Fitting an antibody to a mixed greasy and acidic site on a BFD-like domain

A surface that sets leucines beside charged side chains poses two problems at once. A binder must cover the nonpolar patch closely while giving a partner to any polar group it takes out of water. The site here, on a bacterial BFD-like [2Fe-2S]-binding domain-containing protein, was of this kind: mostly helical, with exposed leucines, a few arginines and an acidic, serine-rich stretch near the end of the chain. All structures and binding effects described below, however plausible, were computed and not measured.

The target sequence: MNEAEIIEGLKVVCICKGIRRRTFLNLVAAGTRTLPELQKATGAGSGPCGGRRCTPRLQELLASLEDLGSSTAEESL

The starting antibody Fv: VH: QVQLQESGGGLVQPRGSLKLSCAASGFTFSDYHMNWVRQAPGKGLEWVARINKKSKSYATYYADSVRDRFTISRDDSQSMLYLQMNNLKTEDTGIYYCVRFGFGTAGLYWGQGTTLTVSS VL: DIQLTQSPSSLAVSAGEKVTMNCKSSQNVYSAKYLLNLLAWYRQKPGQSPKLLIYWASFRASGVPDRFTGSGSGTDFTLTISSVQAEDLAVYYCKQFHGLHTFGGGTKLEIK

Computed backbone of the complex, before any changes:
């Protein structure tokens, strides 16, 4: 795993709860695949902000996972 | 209701050329990468080419076996996918499928296939 | 290109038996960016187009029965059918999408 991939995994997706990208990806790898399931497992969307900032970011992450079937990870950068 | 329909197959001599078409309907064509996959008689599947969706600048990719001989293209205004095949070889013989790869809600869709025969 | 080698090339079993088939890649197909193995399994029944069974090595596609299980990581992957049924007569292909997409050569499953 290169430095850029490590840094990408450490980026905060849910600011209010301080939840990082790799936390959501680990849940996906373990079988959690929907926005409600990810929110339930992490507490995302339940903080003071009510999910205003993190829900769109989670939706974007889930959309990028859907796109993997049509592209290669190596070609994204 | 997603439909993919290939056309343009036929009998061609070695070193000949042929252009395949695929008509797509039931989805926003410009939002999806599109692929050609072929299957030689009695053989397995072989991915041939991909053209990326509009948001990925229509980048193209080819299997080594067809690089520099085949050109994939698309016309999003007509929801059409194309494969221009030049300098055809007998090993190019097979059924050619228009394919939209995907998982989950995106789904996987194959056309019915169009047959190319390269024979002298 | 990443080569996928499937084994066995064919096998025949009785209905109700457990079947295991293997797919070995020439390169690691794990994505550290997504923490997923970029490998899928497809089933092609006679006269039909391929259908997706498994993606990301172990995730069942919608509508796929629980008897189909994908496992493995990195370079070694397995598709298991816990109790084979008559409609499972097909050729099974693995495909990687870590690099340019490539299919394995297929495993033909026949029911005695």
């Amino acid at each position: 795993m290169n430095e850029a991939e490590i840094i990408e995994g450490l980026k905060v997706v849910c600011i209010c709860k301080g939840i990082r990208r790799r936390t959501f990806l680990n849940l996906v790898a373990a079988g959690t695949r929907t926005l409600p399931e990810l929110q339930k497992a992490t507490g995302a969307g339940s903080g003071p902000c009510g999910g205003r900032r993190c829900t769109p970011r989670l939706q974007e992450l889930l959309a990028s996972l859907e796109d993997l079937g049509s592209s290669t990870a190596e070609e994204s950068l | 209701q997603v439909q993919l329909q290939e056309s343009g197959g036929g009998l061609v001599q070695p070193r000949g050329s042929l252009k395949l078409s695929c008509a797509a309907s039931g989805f926003t064509f410009s939002d999806y990468h599109m692929n050609w996959v072929r299957q030689a008689p009695g053989k397995g599947l072989e991915w041939v080419a991909r053209i990326n969706k509009k948001s990925k600048s229509y980048a193209t990719y080819y299997a080594d076996s067809v690089r520099d001989r085949f050109t994939i293209s698309r016309d999003d205004s007509q929801s059409m996918l194309y494969l221009q095949m030049n300098n055809l070889k007998t090993e190019d013989t097979g059924i050619y499928y228009c394919v939209r790869f995907g998982f989950g809600t995106a789904g996987l869709y194959w056309g019915q296939g169009t047959t190319l025969t390269v024979s002298s | 290109d990443i080569q996928l080698t499937q084994s066995p090339s064919s096998l025949a079993v009785s209905a109700g038996e457990k079947v295991t088939m293997n797919c070995k890649s020439s390169q690691n197909v794990y994505s550290a960016k997504y923490l997923l193995n970029l490998l899928a399994w497809y089933r092609q029944k006679p006269g039909q187009s391929p259908k997706l069974l498994i993606y990301w090595a172990s995730f069942r596609a919608s509508g796929v029965p629980d008897r189909f299980t994908g496992s493995g990581s990195g370079t070694d992957f397995t598709l298991t059918i816990s109790s084979v049924q008559a409609e499972d007569l097909a050729v099974y292909y693995c495909k990687q999408f870590h690099g340019l997409h490539t299919f394995g050569g297929g495993t033909k499953l026949e029911i005695k």

Binder residues carry H: or L: for the heavy or light chain, numbered sequentially along each, and unprefixed residues belong to the target. At the start, the light chain covered L25, A29, L65 and L68, while the heavy chain met E66 through S71. A script chose the mutations, and each variant was compared with its parent, the best design up to then.

The first variant was L:A32->G/L:F59->L. In CDR-L1, L:A32 had packed against M1, and in CDR-L2, L:F59 had covered A29, G31 and R33. The variant was predicted to gain affinity and became the parent. The glycine only grazed M1 and E5, and the leucine touched just G31, but L:L35 traded N26 for M1, and L:Y55 now packed on R33. Smaller side chains may have let their neighbours settle, though neither mutation could be credited alone.

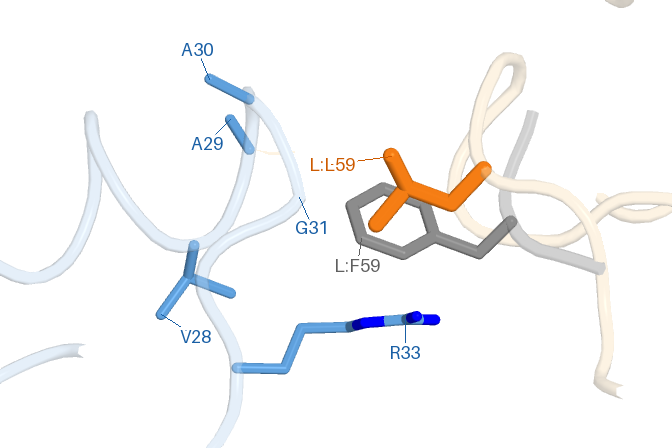
L:F59->L near target V28 to G31 and R33, with the old side chain gray, the new one orange and target residues blue. These views use one predicted model apiece and draw its polar contacts as dashes; the description keeps to bonds found in a majority of the models.

Next came L:K33->Y, at a CDR-L1 lysine whose backbone had hydrogen-bonded to R21. Predicted binding rose relative to the parent, and the mutation was carried forward. The tyrosine kept that bond, packed on E8 and R21, and hydrogen-bonded to E8; elsewhere, H:N52 reached E75. A neutral ring probably suited this spot because it could lie against both charged side chains without putting a positive charge beside the arginine.

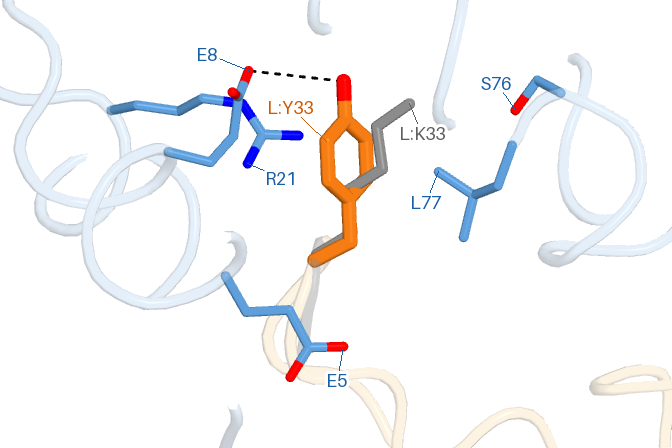
L:K33->Y with target E5, E8, R21, S76 and L77.

H:N35->Q lengthened a CDR-H1 residue that had no steady contact with the target. The predicted comparison was a tie, so the parent stayed. The glutamine found no partner either. H:R50 gained hydrogen bonds to the backbone of G69 and S70 but lost its salt bridge to E75, an exchange that may have cancelled out.

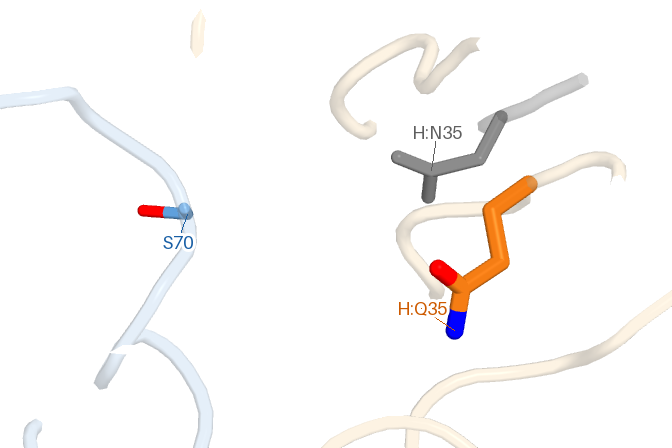
H:N35->Q near target S70.

In H:N52->K/L:F97->H, the CDR-H2 asparagine had hydrogen-bonded to E75, and the CDR-L3 phenylalanine had packed on L68 and G69. This variant gained predicted affinity, and both mutations were kept. The lysine formed a salt bridge with E75. The histidine still packed on L68, but also hydrogen-bonded to the backbone of L68 and S71 and paired its own backbone with that of A73. Next door, L:H98 gained a backbone pairing with E74. A cation suits a glutamate, and imidazole can satisfy backbone groups that a phenyl ring cannot, so either mutation or both may have helped.

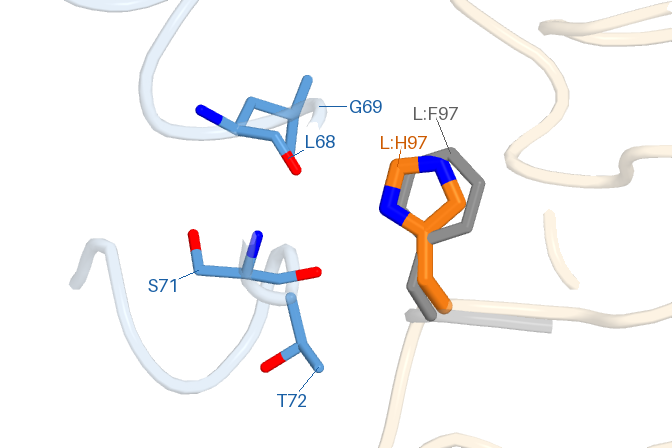
L:F97->H with target L68, G69, S71 and T72.

L:G99->S added a side chain where CDR-L3 had only brushed T72 and E74. Modelled binding was flat, and the parent was retained. The serine packed on E74 and hydrogen-bonded to it, while L:H101 lost its bond to the S71 backbone and packed on T72. One hydrogen bond seemed simply to have replaced another.

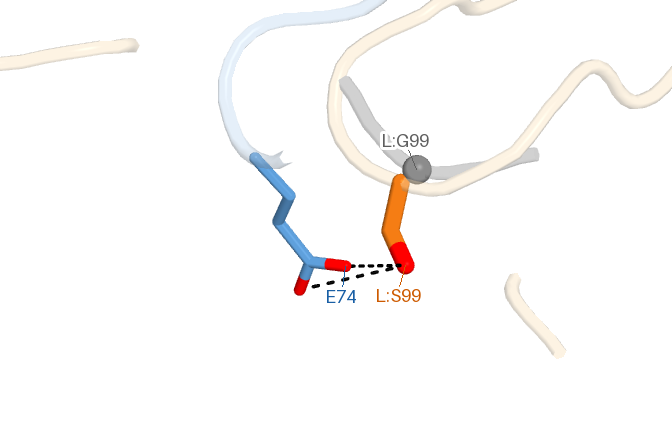
L:G99->S beside target E74.

H:A106->R/L:H98->Y changed two residues that had bonded through their backbones, the CDR-H3 alanine to E66 and the CDR-L3 histidine to A73 and E74. The histidine had also packed on A73. Neither variant nor parent had a predicted advantage, so the parent stood. The arginine swapped the backbone bond for a salt bridge to E66, and the tyrosine kept both pairings and added packing on E74. Main-chain bonds can survive a change of side chain, which may explain the tolerance at L:98.

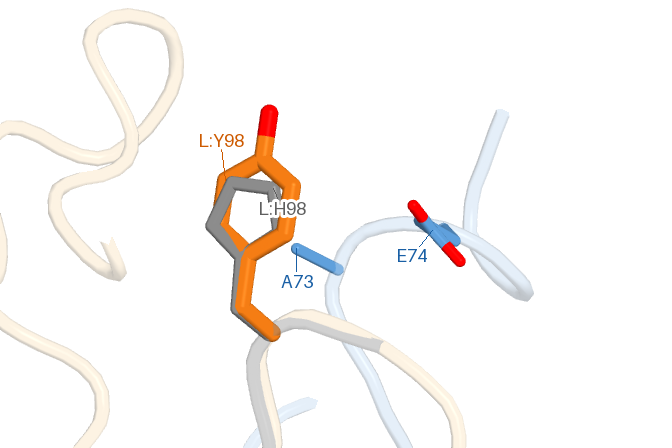
L:H98->Y with target A73 and E74.

H:A106->R was then tried alone, again replacing the alanine whose backbone had bonded to E66. The variant was predicted to keep the parent's affinity and was not adopted. This time the arginine hardly reached E66. A salt bridge that appeared in only one of two models, with no benefit in either, was probably too loosely held to matter.

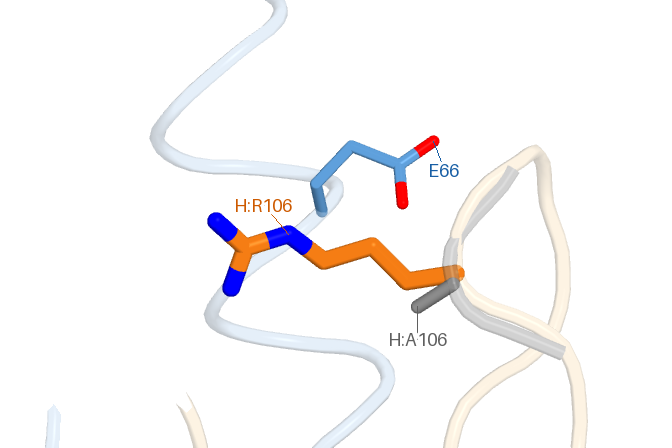
H:A106->R near target E66.

L:S31->G removed a CDR-L1 side chain that had lain just within reach of A73. Predicted binding fell far below the parent's. No reliable pose emerged, so there were no new contacts to read. The serine may have helped shape its loop, which glycine would loosen, but its slight contact with the target did not explain the loss.

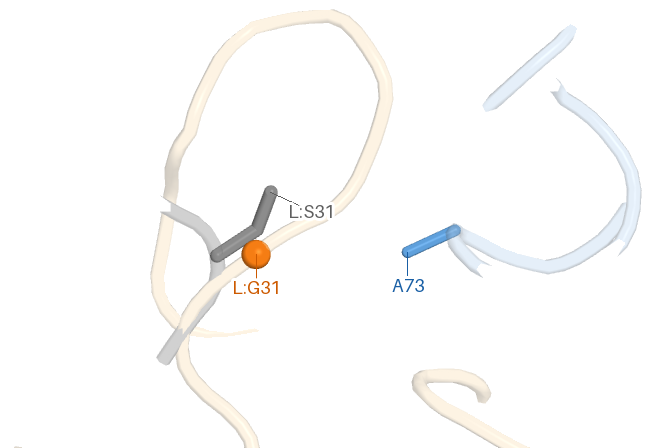
L:S31->G near target A73, with the variant laid onto the parent's pose.

H:F101->V shrank a CDR-H3 residue that had only skimmed G69 and S70. The predicted advantage went to the parent by a wide margin. The valine made no steady contact and the pose shifted: H:F103 left G69, H:Y61 left E75, and H:R50 switched from E75 to E74. The ring had probably braced the binding loops, a role that target contacts alone would not reveal.

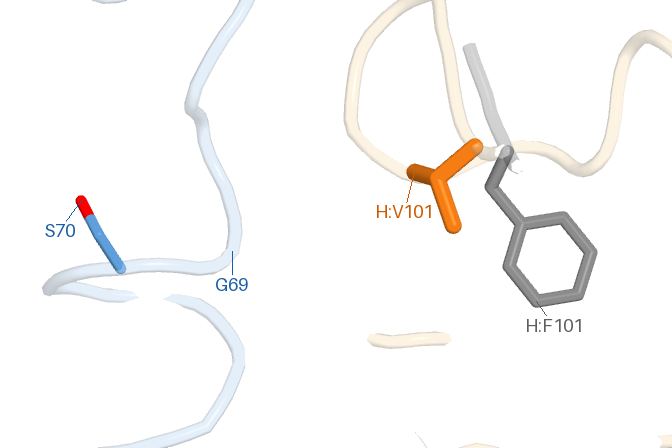
H:F101->V near target G69 and S70.

In L:L35->W/L:Y55->L, the CDR-L1 leucine had packed on M1, R22 and L25, and the framework tyrosine on R33. The variant lost a great deal of predicted affinity. The tryptophan kept those contacts and added N26, whereas the new leucine had no steady partner. Farther away, the H:F103 contact with G69 and the backbone bonds from H:A106 to E66 and L:H98 to E74 disappeared. Crowding by the indole, loss of the tyrosine ring, or both could have been responsible.

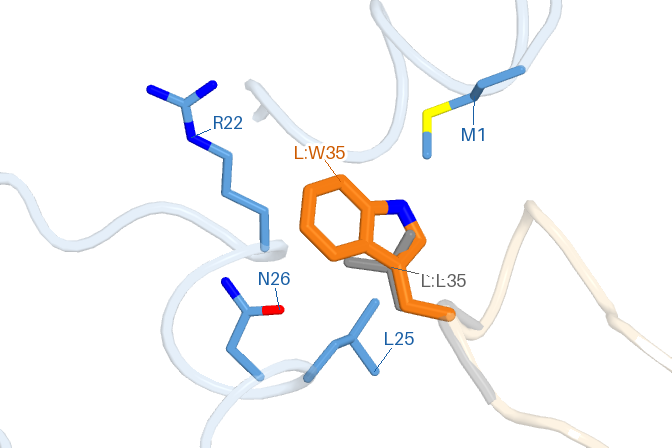
L:L35->W with target M1, R22, L25 and N26.

L:Y34->R replaced a CDR-L1 ring that had packed on L68 and S76. Computed binding dropped steeply against the parent. The arginine hydrogen-bonded to the S64 backbone and packed on L65, but the pose moved and heavy-chain contacts with G69 and E75 were lost. A flexible, charged side chain was probably a poor cover for the leucine patch.

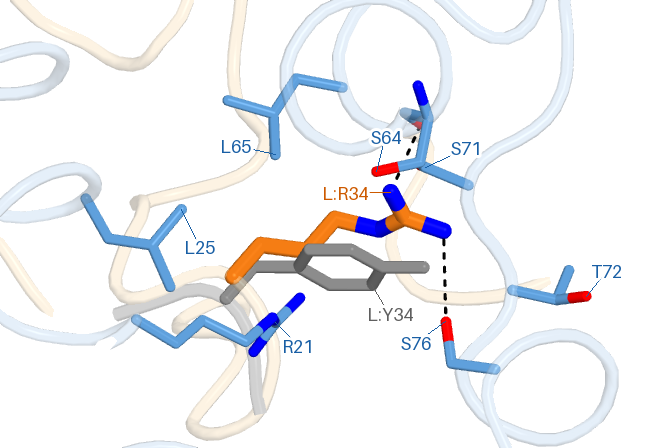
L:Y34->R with target R21, L25, S64, L65, S71, T72 and S76.

L:G32->S revisited the CDR-L1 glycine that sat at the fringe of M1 and E5. The prediction strongly favored the parent. The serine packed on E5 and hydrogen-bonded to it, but L:L35 lost M1, H:K52 lost its salt bridge to E75, and L:H98 lost its pairing with E74. Even a small side chain here apparently nudged the partners out of register.

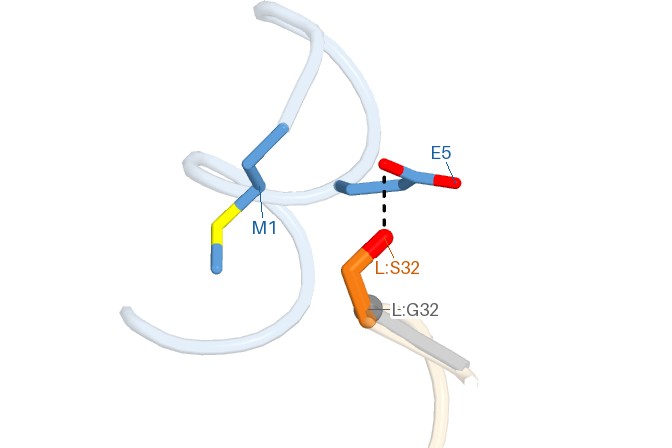
L:G32->S with target M1 and E5.

L:G32->V put a branched, nonpolar side chain at the same lightly touching position. This variant was also predicted to lose much affinity. The valine packed on E5, while L:L35 again lost M1 and L:H98 lost both backbone pairings. Since polar and nonpolar replacements fared alike, the position probably needed glycine's small size or backbone freedom. That also fitted the earlier gain when alanine was removed, although that mutation was never tried alone.

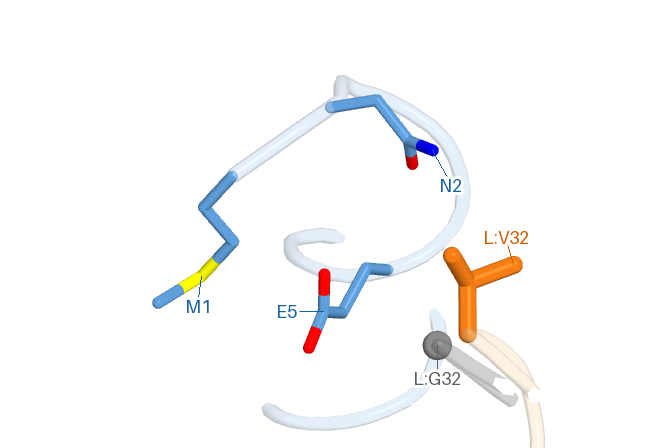
L:G32->V with target M1, N2 and E5.

H:G107->K/L:H98->Y combined a CDR-H3 glycine that had no steady target contact with the histidine that paired with A73 and E74. Predicted binding was down from the parent. The lysine found no partner, and the tyrosine kept only the A73 pairing. Because the tyrosine had been tolerated in another pair, a lysine straining CDR-H3 was a plausible cause, but an untested one.

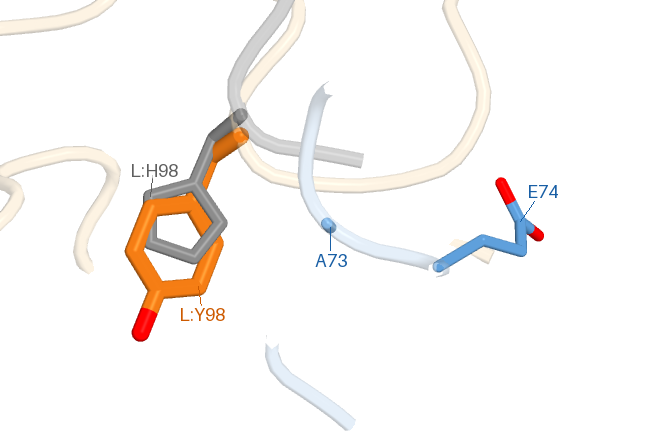
L:H98->Y, as paired with H:G107->K, beside target A73 and E74.

H:T105->S/L:H98->Y joined the same histidine replacement to one at a CDR-H3 threonine, which had bonded to E66 through both backbone and side chain. Variant and parent tied in the prediction, and the parent remained. The serine scarcely touched E66, while the tyrosine held both pairings and packed on A73 and E74. Either the threonine's bonds were worth little or the added packing offset their loss.

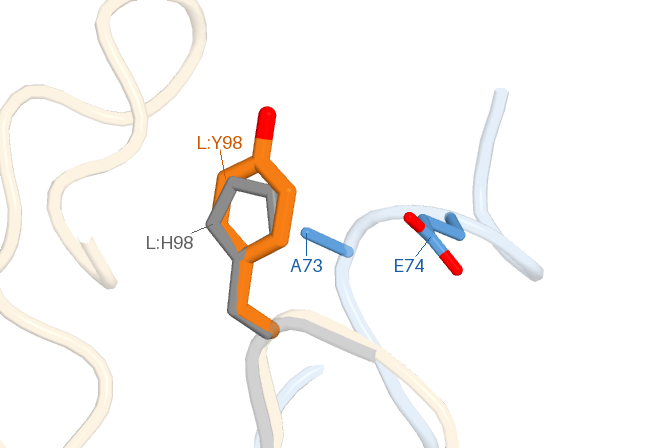
L:H98->Y, as paired with H:T105->S, beside target A73 and E74.

H:G102->Q/H:G104->K replaced two CDR-H3 glycines, one faintly touching G69 and S70, the other E66. The variant was predicted to lose affinity. The glutamine only brushed E66, and the lysine bonded to it through its backbone, without a salt bridge. H:F103 moved from G69 to L65 and E66, and H:T105 and H:A106 lost their backbone bonds to E66. The loop probably relied on one or both glycines for its shape.

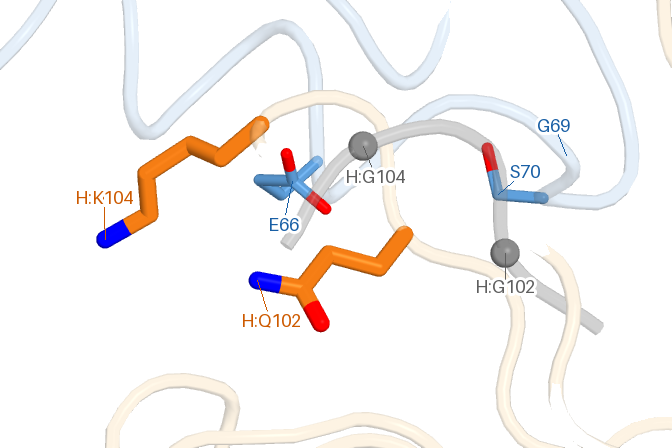
H:G102->Q/H:G104->K with target E66, G69 and S70.

The best design overall therefore carried H:N52->K/L:A32->G/L:K33->Y/L:F59->L/L:F97->H. It was predicted to bind far better than the starting antibody, with a confidently modelled interface.

Its sequence: VH: QVQLQESGGGLVQPRGSLKLSCAASGFTFSDYHMNWVRQAPGKGLEWVARIKKKSKSYATYYADSVRDRFTISRDDSQSMLYLQMNNLKTEDTGIYYCVRFGFGTAGLYWGQGTTLTVSS VL: DIQLTQSPSSLAVSAGEKVTMNCKSSQNVYSGYYLLNLLAWYRQKPGQSPKLLIYWASLRASGVPDRFTGSGSGTDFTLTISSVQAEDLAVYYCKQHHGLHTFGGGTKLEIK

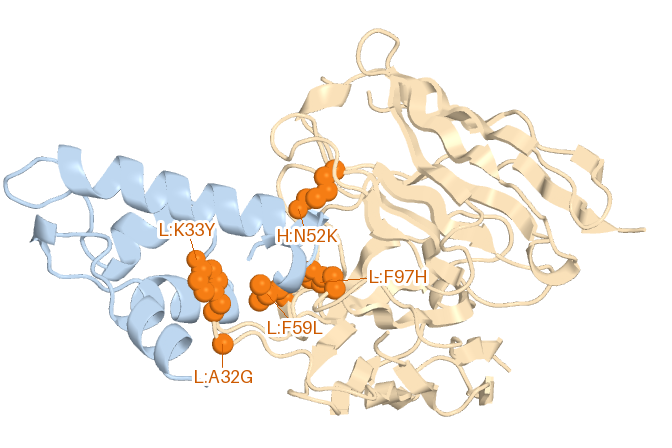
The whole final complex, with the target pale blue, the binder pale orange and the side chains that differ from the start as orange spheres.

Taken together, the predictions favored aromatic and aliphatic cover for the target's nonpolar face, with L:Y34, L:L38 and L:W56 around L68, L:W56 also on L65, and L:L35 on M1 and L25. They preferred tyrosine to lysine at L:33, between E8 and R21. On the acidic stretch, the favored design placed H:K53 against D67, H:R50 and H:K52 against E75, and the CDR-H3 backbone against E66. A polar ring at L:97 and the main chain of L:97 and L:98 held the target backbone from L68 to E74. Every modelled variant that lost the L:H98 pairing with E74, or the H:F103 contact with G69, was predicted to bind worse.

The predictions argued against arginine at L:34, a side chain at L:32, and trimming L:S31 or H:F101, even though those two hardly touched the target. They also disfavored the pairs that put long side chains in place of CDR-H3 glycines, and the pair that enlarged L:35 while shrinking L:55. Extra positive charge near E66 brought no predicted gain, and a new contact appeared to help only when the rest of the interface stayed in register.